# Fitting a helical minibinder to a WbuC cupin protein

A surface that mixes exposed backbone with nonpolar side chains poses a chemical problem: a binder must cover the greasy parts while supplying hydrogen bonds to the polar groups it takes out of water. The site on this target, a WbuC cupin fold metalloprotein from the PVC group, combines a partly polar loop, short stretches of nonpolar strand and a helix bearing aromatic residues. All structures and outcomes here are predictions rather than measurements, and real binding may differ.

Target sequence: MNMPNVRVFDADFLDRLTAEAAATPRRRKNFNLHASDDYPCHRFFNAMCADTYVAPHRHADAAKDESLVLLRGTLGVVIFDEQGQVVLARRLQAGQVADVPHNTYHAWVALEDGTVFFEAKAGPYVPLRPIEKAPFAPPEGDPRAPEYLAWLKSLCREP

Starting minibinder, 92 residues: GIKAKIEKIRQEILGLVEIFKELKGEEGVSEETAAEIQRIININLKLADQFAETIANGNPSELRQAFKKALALRSQAKFEIHVLRKKIKKEQ

In silico complex, binder last:
């Protein structure tokens, strides 16, 4: 009798992913559930540290709406218009969901160490094209990134 | 009430626009930086007009959203001034 390949991910897994994120230079780590970059249904975990900077970006492909659910920690979600003006900044607690339509500039901001979320979107994986990167924000690794990250966090603090 | 809070922030944004104008007029500012500052001025003036429209005509939901957006935009303008001051200092 063949057993189905069902996986259950628990707190020990989330702890390990958090530790891996903290050990990498980029201070983040994903764990993909899809079998390959070409798989049509992408689902993955992301672990981020409070000092992790992910440059604002968008996914132009009409199939690439994305939803996330926050599992642990606190996550800031910042949405920008075409001009780079902030149109929404929200603070998510564990169990809350953000659903971002395709072609929408967004930033994920971990507001504390140990932040982990689960994300789903359509495949296939394609590296961001230059037009999908936010021109109004510093790229990842830029010396201006820590100051920009601090500003993004300030938008997500309580009113 | 909420209309008064939005109007206060709108006036603060207009005050920040005056700071952008002062930065644009500083000696030694490059043409590229001056054009960037002018674009920021135009965007903020347009947004201030939109807030005035929402204060005049908005329903309660629109007013709540405008208030949250106004807070974020004031913060953004202050951050942009900070960045521009550093950039202009390097050009001088």
């Amino acid at each position: 009798m063949n057993m189905p390949n069902v996986r259950v991910f628990d707190a020990d897994f989330l702890d390990r992913l958090t530790a891996e994120a903290a050990a990498t230079p980029r201070r983040r780590k994903n764990f993909n559930l899809h079998a390959s970059d070409d798989y049509p249904c992408h689902r993955f975990f992301n672990a981020m540290c409070a000092d992790t900077y992910v440059a604002p970006h968008r996914h132009a492909d009409a199939a690439k709406d994305e939803s996330l659910v926050l599992l642990r920690g606190t996550l800031g979600v910042v949405i920008f218009d075409e001009q780079g003006q902030v149109v929404l900044a929200r603070r998510l607690q564990a169990g809350q969901v953000a659903d971002v339509p395709h072609n929408t500039y967004h930033a994920w901001v971990a507001l504390e160490d140990g932040t982990v979320f689960f994300e789903a979107k359509a495949g296939p994986y394609v590296p961001l094209r230059p037009i999908e990167k936010a021109p109004f924000a510093p790229p990842e690794g830029d010396p201006r990134a820590p100051e920009y990250l601090a500003w993004l966090k300030s938008l997500c603090r309580e009113p | 009430g909420i209309k008064a809070k939005i109007e206060k922030i709108r006036q603060e944004i207009l005050g920040l626009v005056e700071i952008f104008k002062e930065l644009k007029g500083e000696e030694g500012v490059s043409e590229e930086t001056a054009a960037e500052i002018q674009r920021i001025i135009n965007i903020n003036l347009k947004l201030a007009d939109q807030f005035a429209e929402t204060i005049a005509n908005g329903n309660p939901s629109e007013l709540r959203q405008a208030f949250k957006k106004a807070l974020a935009l004031r913060s953004q303008a202050k951050f942009e001034i900070h960045v521009l001051r550093k950039k202009i200092k390097k050009e001088q």

Each trial makes one or more replacements in the incumbent, the best binder design so far.

## Trial 1: K69R

With K69R, in the binder's third helix, computed binding goes up sharply. The lysine design has no reliable placement on the target, whereas Arg69 forms a salt bridge with target Asp81, hydrogen-bonds to the backbone of Val86 and rests against Val87. Both side chains are positive, so the advantage probably lies in arginine's broad, flat guanidinium group, which donates hydrogen bonds in several directions. This design becomes the incumbent.

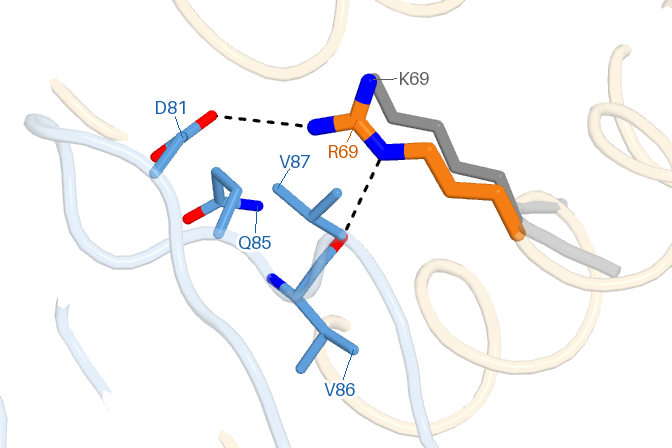
K69R beside target Asp81, Val86 and Val87, with the old side chain gray, the new one orange and target residues blue. The close-ups each come from a single predicted structure, whose polar contacts are dashed; the description keeps to bonds found in a majority of the models.

## Trial 2: F51Y, Q76N and K90A

Combining F51Y, Q76N and K90A sends computed binding far down. In the incumbent, Gln76 hydrogen-bonds to the backbone of target Gly84 and Val86 and lies against Gln85 and Trp151, while binder Phe51 and Lys90 make no consistent contact. The variant cannot be placed with confidence. Asparagine's shorter reach may keep its amide from the loop, though the three replacements are not separated here.

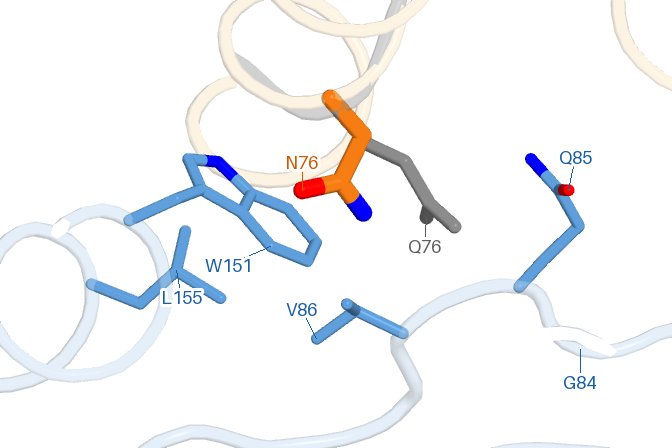
Q76N laid onto the incumbent's pose, near target Gly84, Val86 and Trp151.

## Trial 3: R69G

Computed binding drops steeply with R69G. Glycine has no side chain to take over arginine's contacts with target Asp81, Val86 and Val87, and the predicted docking becomes uncertain. Its flexibility may also weaken the helix.

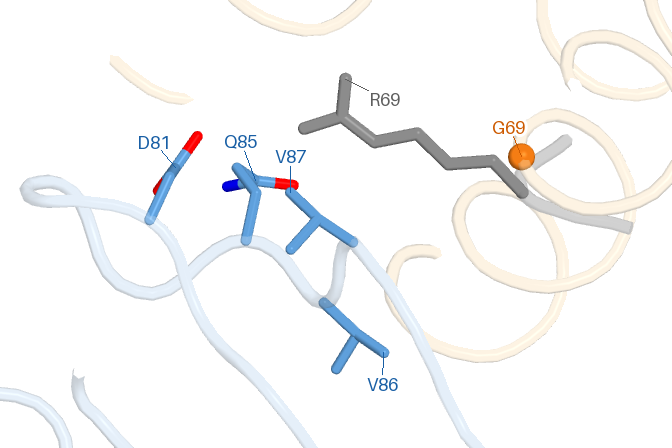
R69G with target Asp81, Gln85, Val86 and Val87.

## Trial 4: R69W and A72G

Together, R69W and A72G take computed binding down a long way. Tryptophan offers bulk without arginine's charge, and glycine removes the methyl group that binder Ala72 sets against target Val86. No dependable binding arrangement emerges, and either replacement could be responsible.

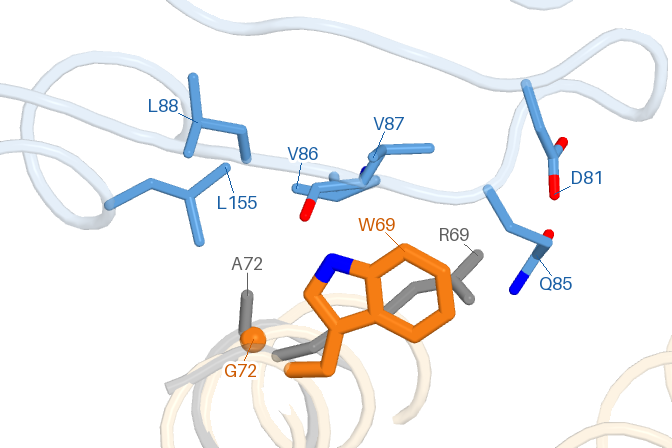
R69W and A72G superimposed on the incumbent's pose, by target Asp81, Val86 and Val87.

## Trial 5: Q76W

Under Q76W alone, computed binding goes down sharply. The binder loses its well-defined position, and this time the effect belongs to a single replacement. A rigid indole probably neither fits glutamine's space beside target Trp151 nor reproduces its hydrogen bonds to the Gly84 and Val86 backbone.

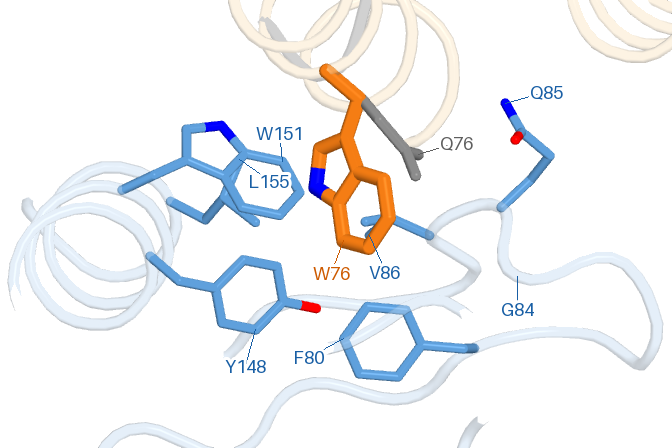
Q76W overlaid on the incumbent's pose, among target Gly84, Val86, Tyr148 and Trp151.

## Trial 6: L71W and A72L

Computed binding goes up with L71W and A72L. Binder Leu71 has no regular partner on the target, but Trp71 reaches Leu155 and Pro159. Binder Leu72 keeps alanine's contact with target Val86 and extends to Leu88 and Leu155. The larger side chains plausibly bury more of the nonpolar surface where the target's strand and helix meet, although their separate contributions are unknown. Both are carried forward.

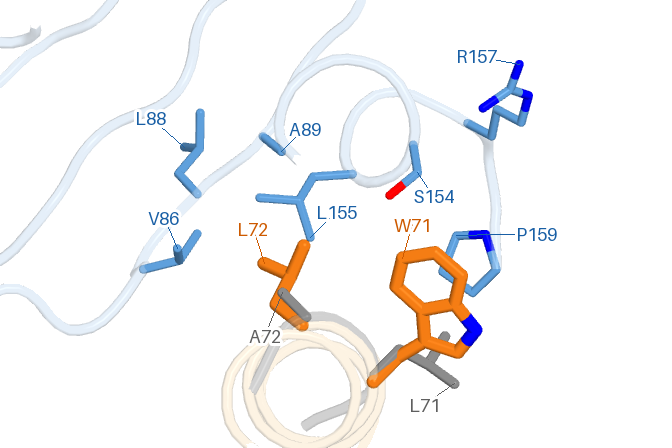
L71W and A72L with target Val86, Leu88, Leu155 and Pro159.

## Trial 7: A4E, F20L and L73T

The replacements A4E, F20L and L73T move computed binding up. Positions 4 and 20, in the binder's first helix, make no lasting target contact before or after. Binder Leu73 leans on target Gln85, which the smaller Thr73 only grazes. Meanwhile, binder Gln76 gains a hydrogen bond to Gln85, and Arg69 loses its salt bridge with target Asp81. These mixed changes do not clearly explain the gain. All three replacements enter the incumbent.

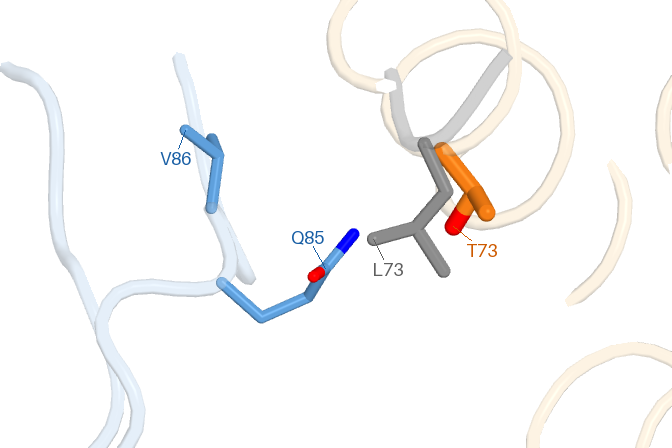
L73T next to target Gln85 and Val86.

## Trial 8: K21R, G25A and E80Q

With K21R, G25A and E80Q, computed binding stays about level. None of these binder positions engages the target consistently in either form. Binder Trp71 picks up a contact with target Glu158 without evident benefit, and the incumbent stands.

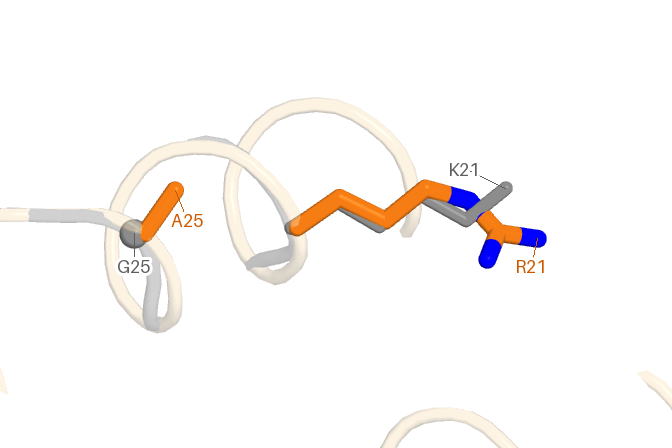
K21R and G25A, with no target residue near enough to draw.

## Trial 9: F79W

F79W leaves computed binding essentially unchanged. Binder Trp79 sits against target Glu147, Tyr148 and Trp151, just as phenylalanine does. Elsewhere, binder His82 gains packing against Glu147, while Arg69 loses its hydrogen bond to the target's Val86 backbone. The smaller ring seems sufficient for this patch, and Phe79 stays.

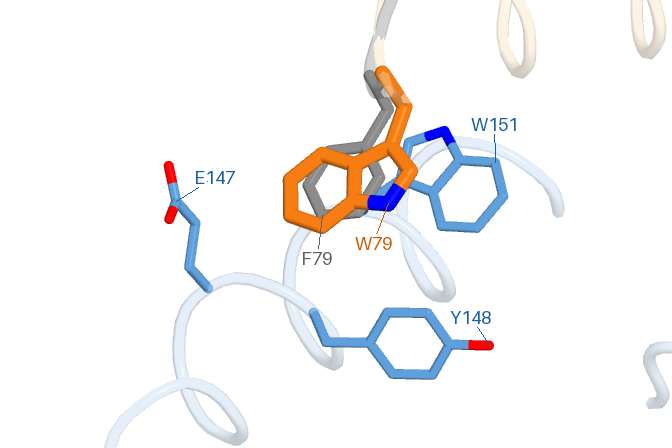
F79W facing target Glu147, Tyr148 and Trp151.

## Trial 10: R39S and Q76M

Pairing R39S with Q76M brings computed binding far down. Binder Arg39 has no stable contact to lose, whereas Gln76 hydrogen-bonds to target Gly84, Gln85 and Val86. Methionine is similar in length but lacks the amide, a likely though unisolated reason why the variant finds no convincing placement.

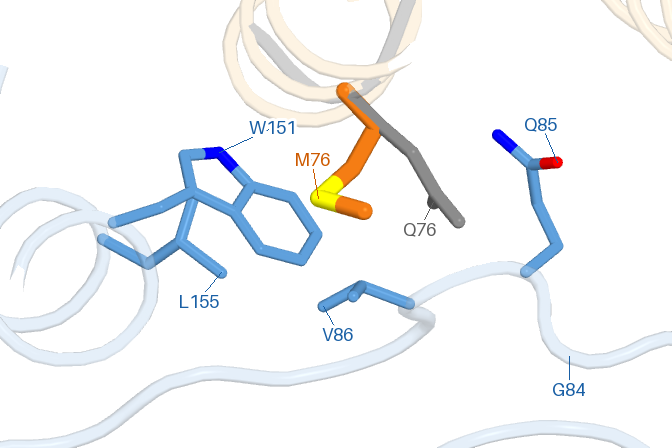
Q76M laid onto the incumbent's pose, near target Gly84, Gln85, Val86 and Trp151.

## Trial 11: R39E

Computed binding holds roughly steady with R39E. Neither side chain at this second-helix position maintains contact with the target, and the incumbent is retained. Tolerance of a full charge reversal here suggests that Q76M causes the loss in the preceding trial.

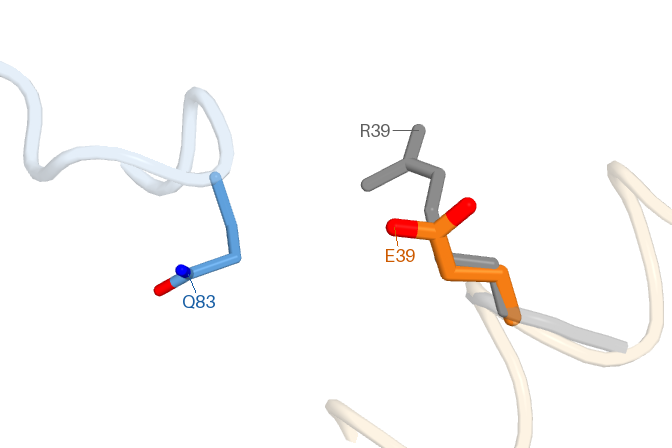
R39E with target Gln83.

## Trial 12: I43S and Q76A

After I43S and Q76A, computed binding falls steeply. Binder Ser43 exchanges isoleucine's packing against target Gln85 for a hydrogen bond. Ala76 still touches target Trp151 but makes none of glutamine's hydrogen bonds to the loop, and binder Trp71 loses contact with target Pro159. The salt bridge from Arg69 to target Asp81 returns without rescuing the design. The missing amide is the likeliest cause, though I43S may contribute.

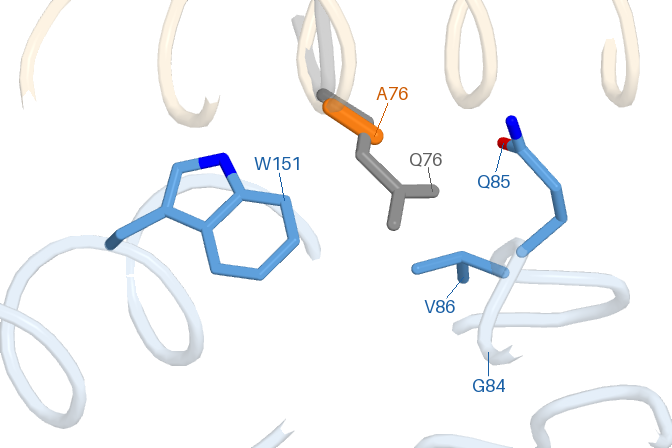
Q76A beside target Gly84, Gln85, Val86 and Trp151.

## Trial 13: F67W and F79Y

F67W and F79Y make little difference to computed binding. Binder Trp67 meets target Pro159 as phenylalanine does, and Tyr79 keeps the packing against target Tyr148 and Trp151 but not Glu147. Both positions appear to accept another aromatic ring. The incumbent keeps its phenylalanines.

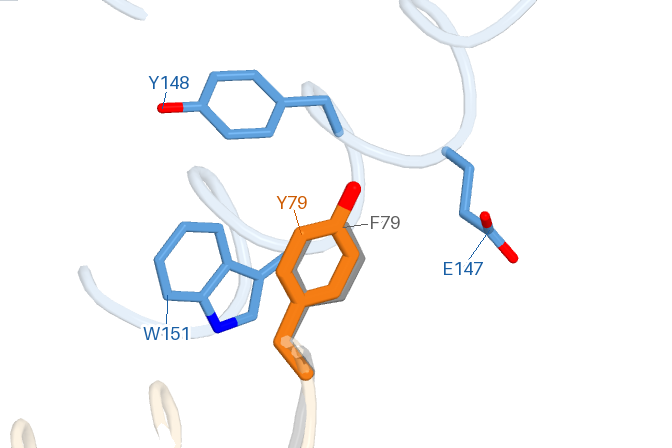
F79Y with target Glu147, Tyr148 and Trp151.

## Trial 14: L47F, L72M and Q76V

Computed binding goes down heavily with L47F, L72M and Q76V. In the incumbent, Leu47 touches target Gln85, and Leu72 covers Val86, Leu88 and Leu155; the variant's placement is too uncertain to compare contacts. Short, branched valine cannot supply the side-chain hydrogen bonds of binder Gln76. That fits the other losses at this position, but the accompanying replacements could also matter.

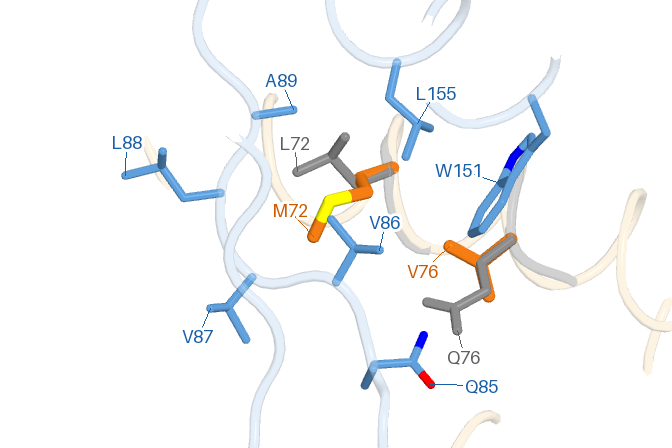
L72M and Q76V superimposed on the incumbent's pose, by target Val86, Leu88, Trp151 and Leu155.

## Trial 15: R69E

R69E lowers computed binding. Arginine's hydrogen bond to the target's Val86 backbone and its packing against Val87 disappear, and Glu69 finds no regular partner. A carboxylate cannot donate a hydrogen bond and may be repelled by target Asp81. The drop is milder than with R69G, perhaps because this incumbent has additional nonpolar contacts to hold it.

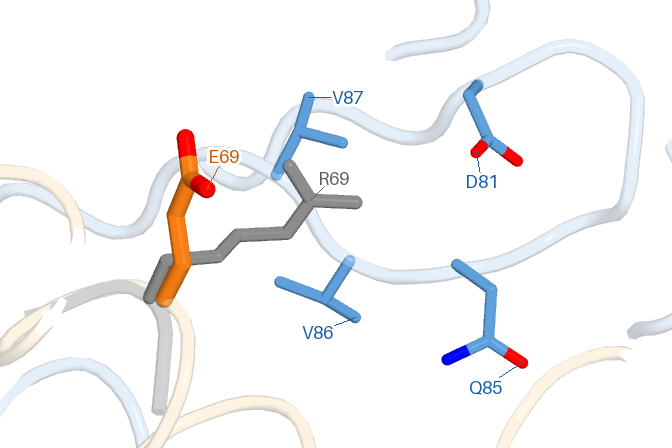
R69E near target Asp81, Val86 and Val87.

## Trial 16: Q50E and A56E

Introducing Q50E and A56E keeps computed binding about where it is. Neither second-helix position contacts the target persistently before or after, so the added negative charges probably face solvent. Neither replacement is kept.

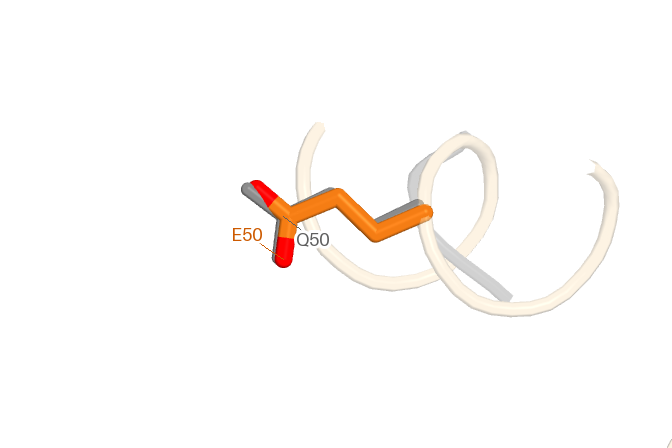
Q50E, with no target residue within drawing distance.

## Trial 17: E80Q

For E80Q alone, computed binding is much the same. Although binder position 80 lies on the helix that meets the target, neither glutamate nor glutamine makes a sustained contact, in agreement with trial 8. The incumbent remains.

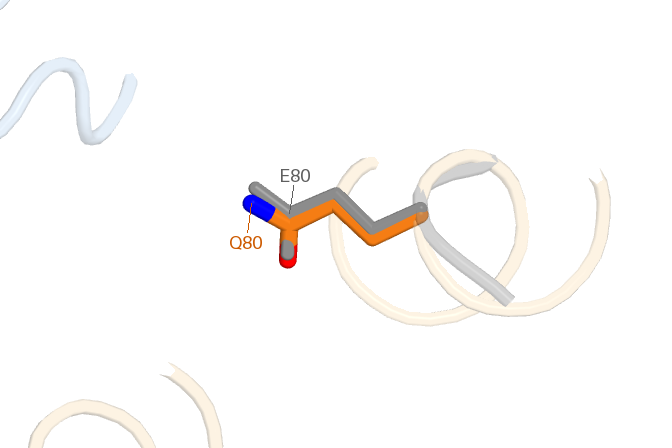
E80Q, with no target residue close enough to show.

## The final design

The best design overall is that of trial 7, which carries A4E, F20L, K69R, L71W, A72L and L73T. Its computed binding is far above that of the start, and its interface is predicted with confidence.

Final sequence: GIKEKIEKIRQEILGLVEILKELKGEEGVSEETAAEIQRIININLKLADQFAETIANGNPSELRQAFKRAWLTRSQAKFEIHVLRKKIKKEQ

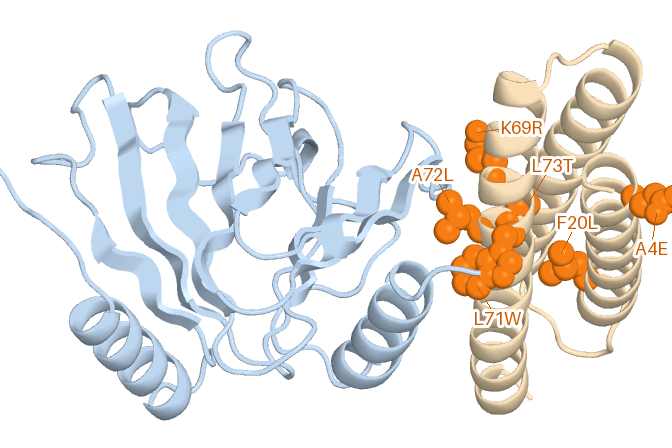
The whole final complex, with the target pale blue, the binder pale orange and side chains that differ from the start as orange spheres.

## What this target wants from a binder

The predictions favor an interface carried by the binder's third helix, with polar side chains that reach the target's loop backbone. Glutamine is preferred at 76, probably for its combination of length and amide chemistry. Arginine is preferred at 69, where its contacts with target Val86 and Val87 persist in the best design even though the Asp81 salt bridge does not.

Beside these, the predictions favor large nonpolar residues, with Trp71 and Leu72 together covering target Val86, Leu88, Leu155 and Pro159. Aromatic rings at binder positions 67 and 79 meet target Pro159 and the Tyr148 and Trp151 patch respectively, and phenylalanine suffices at both. Other contacts are not tested in isolation: binder Ile43 and Leu47 rest against target Gln85, binder Ser75 hydrogen-bonds to Trp151, and binder His82 and Lys86 engage Glu147 through a hydrogen bond and a salt bridge.

Changing charges away from the interface generally does little for computed binding. The choices to avoid are lysine, glycine or glutamate at binder position 69, and giving up Gln76, since every variant tried without it has far lower predicted binding.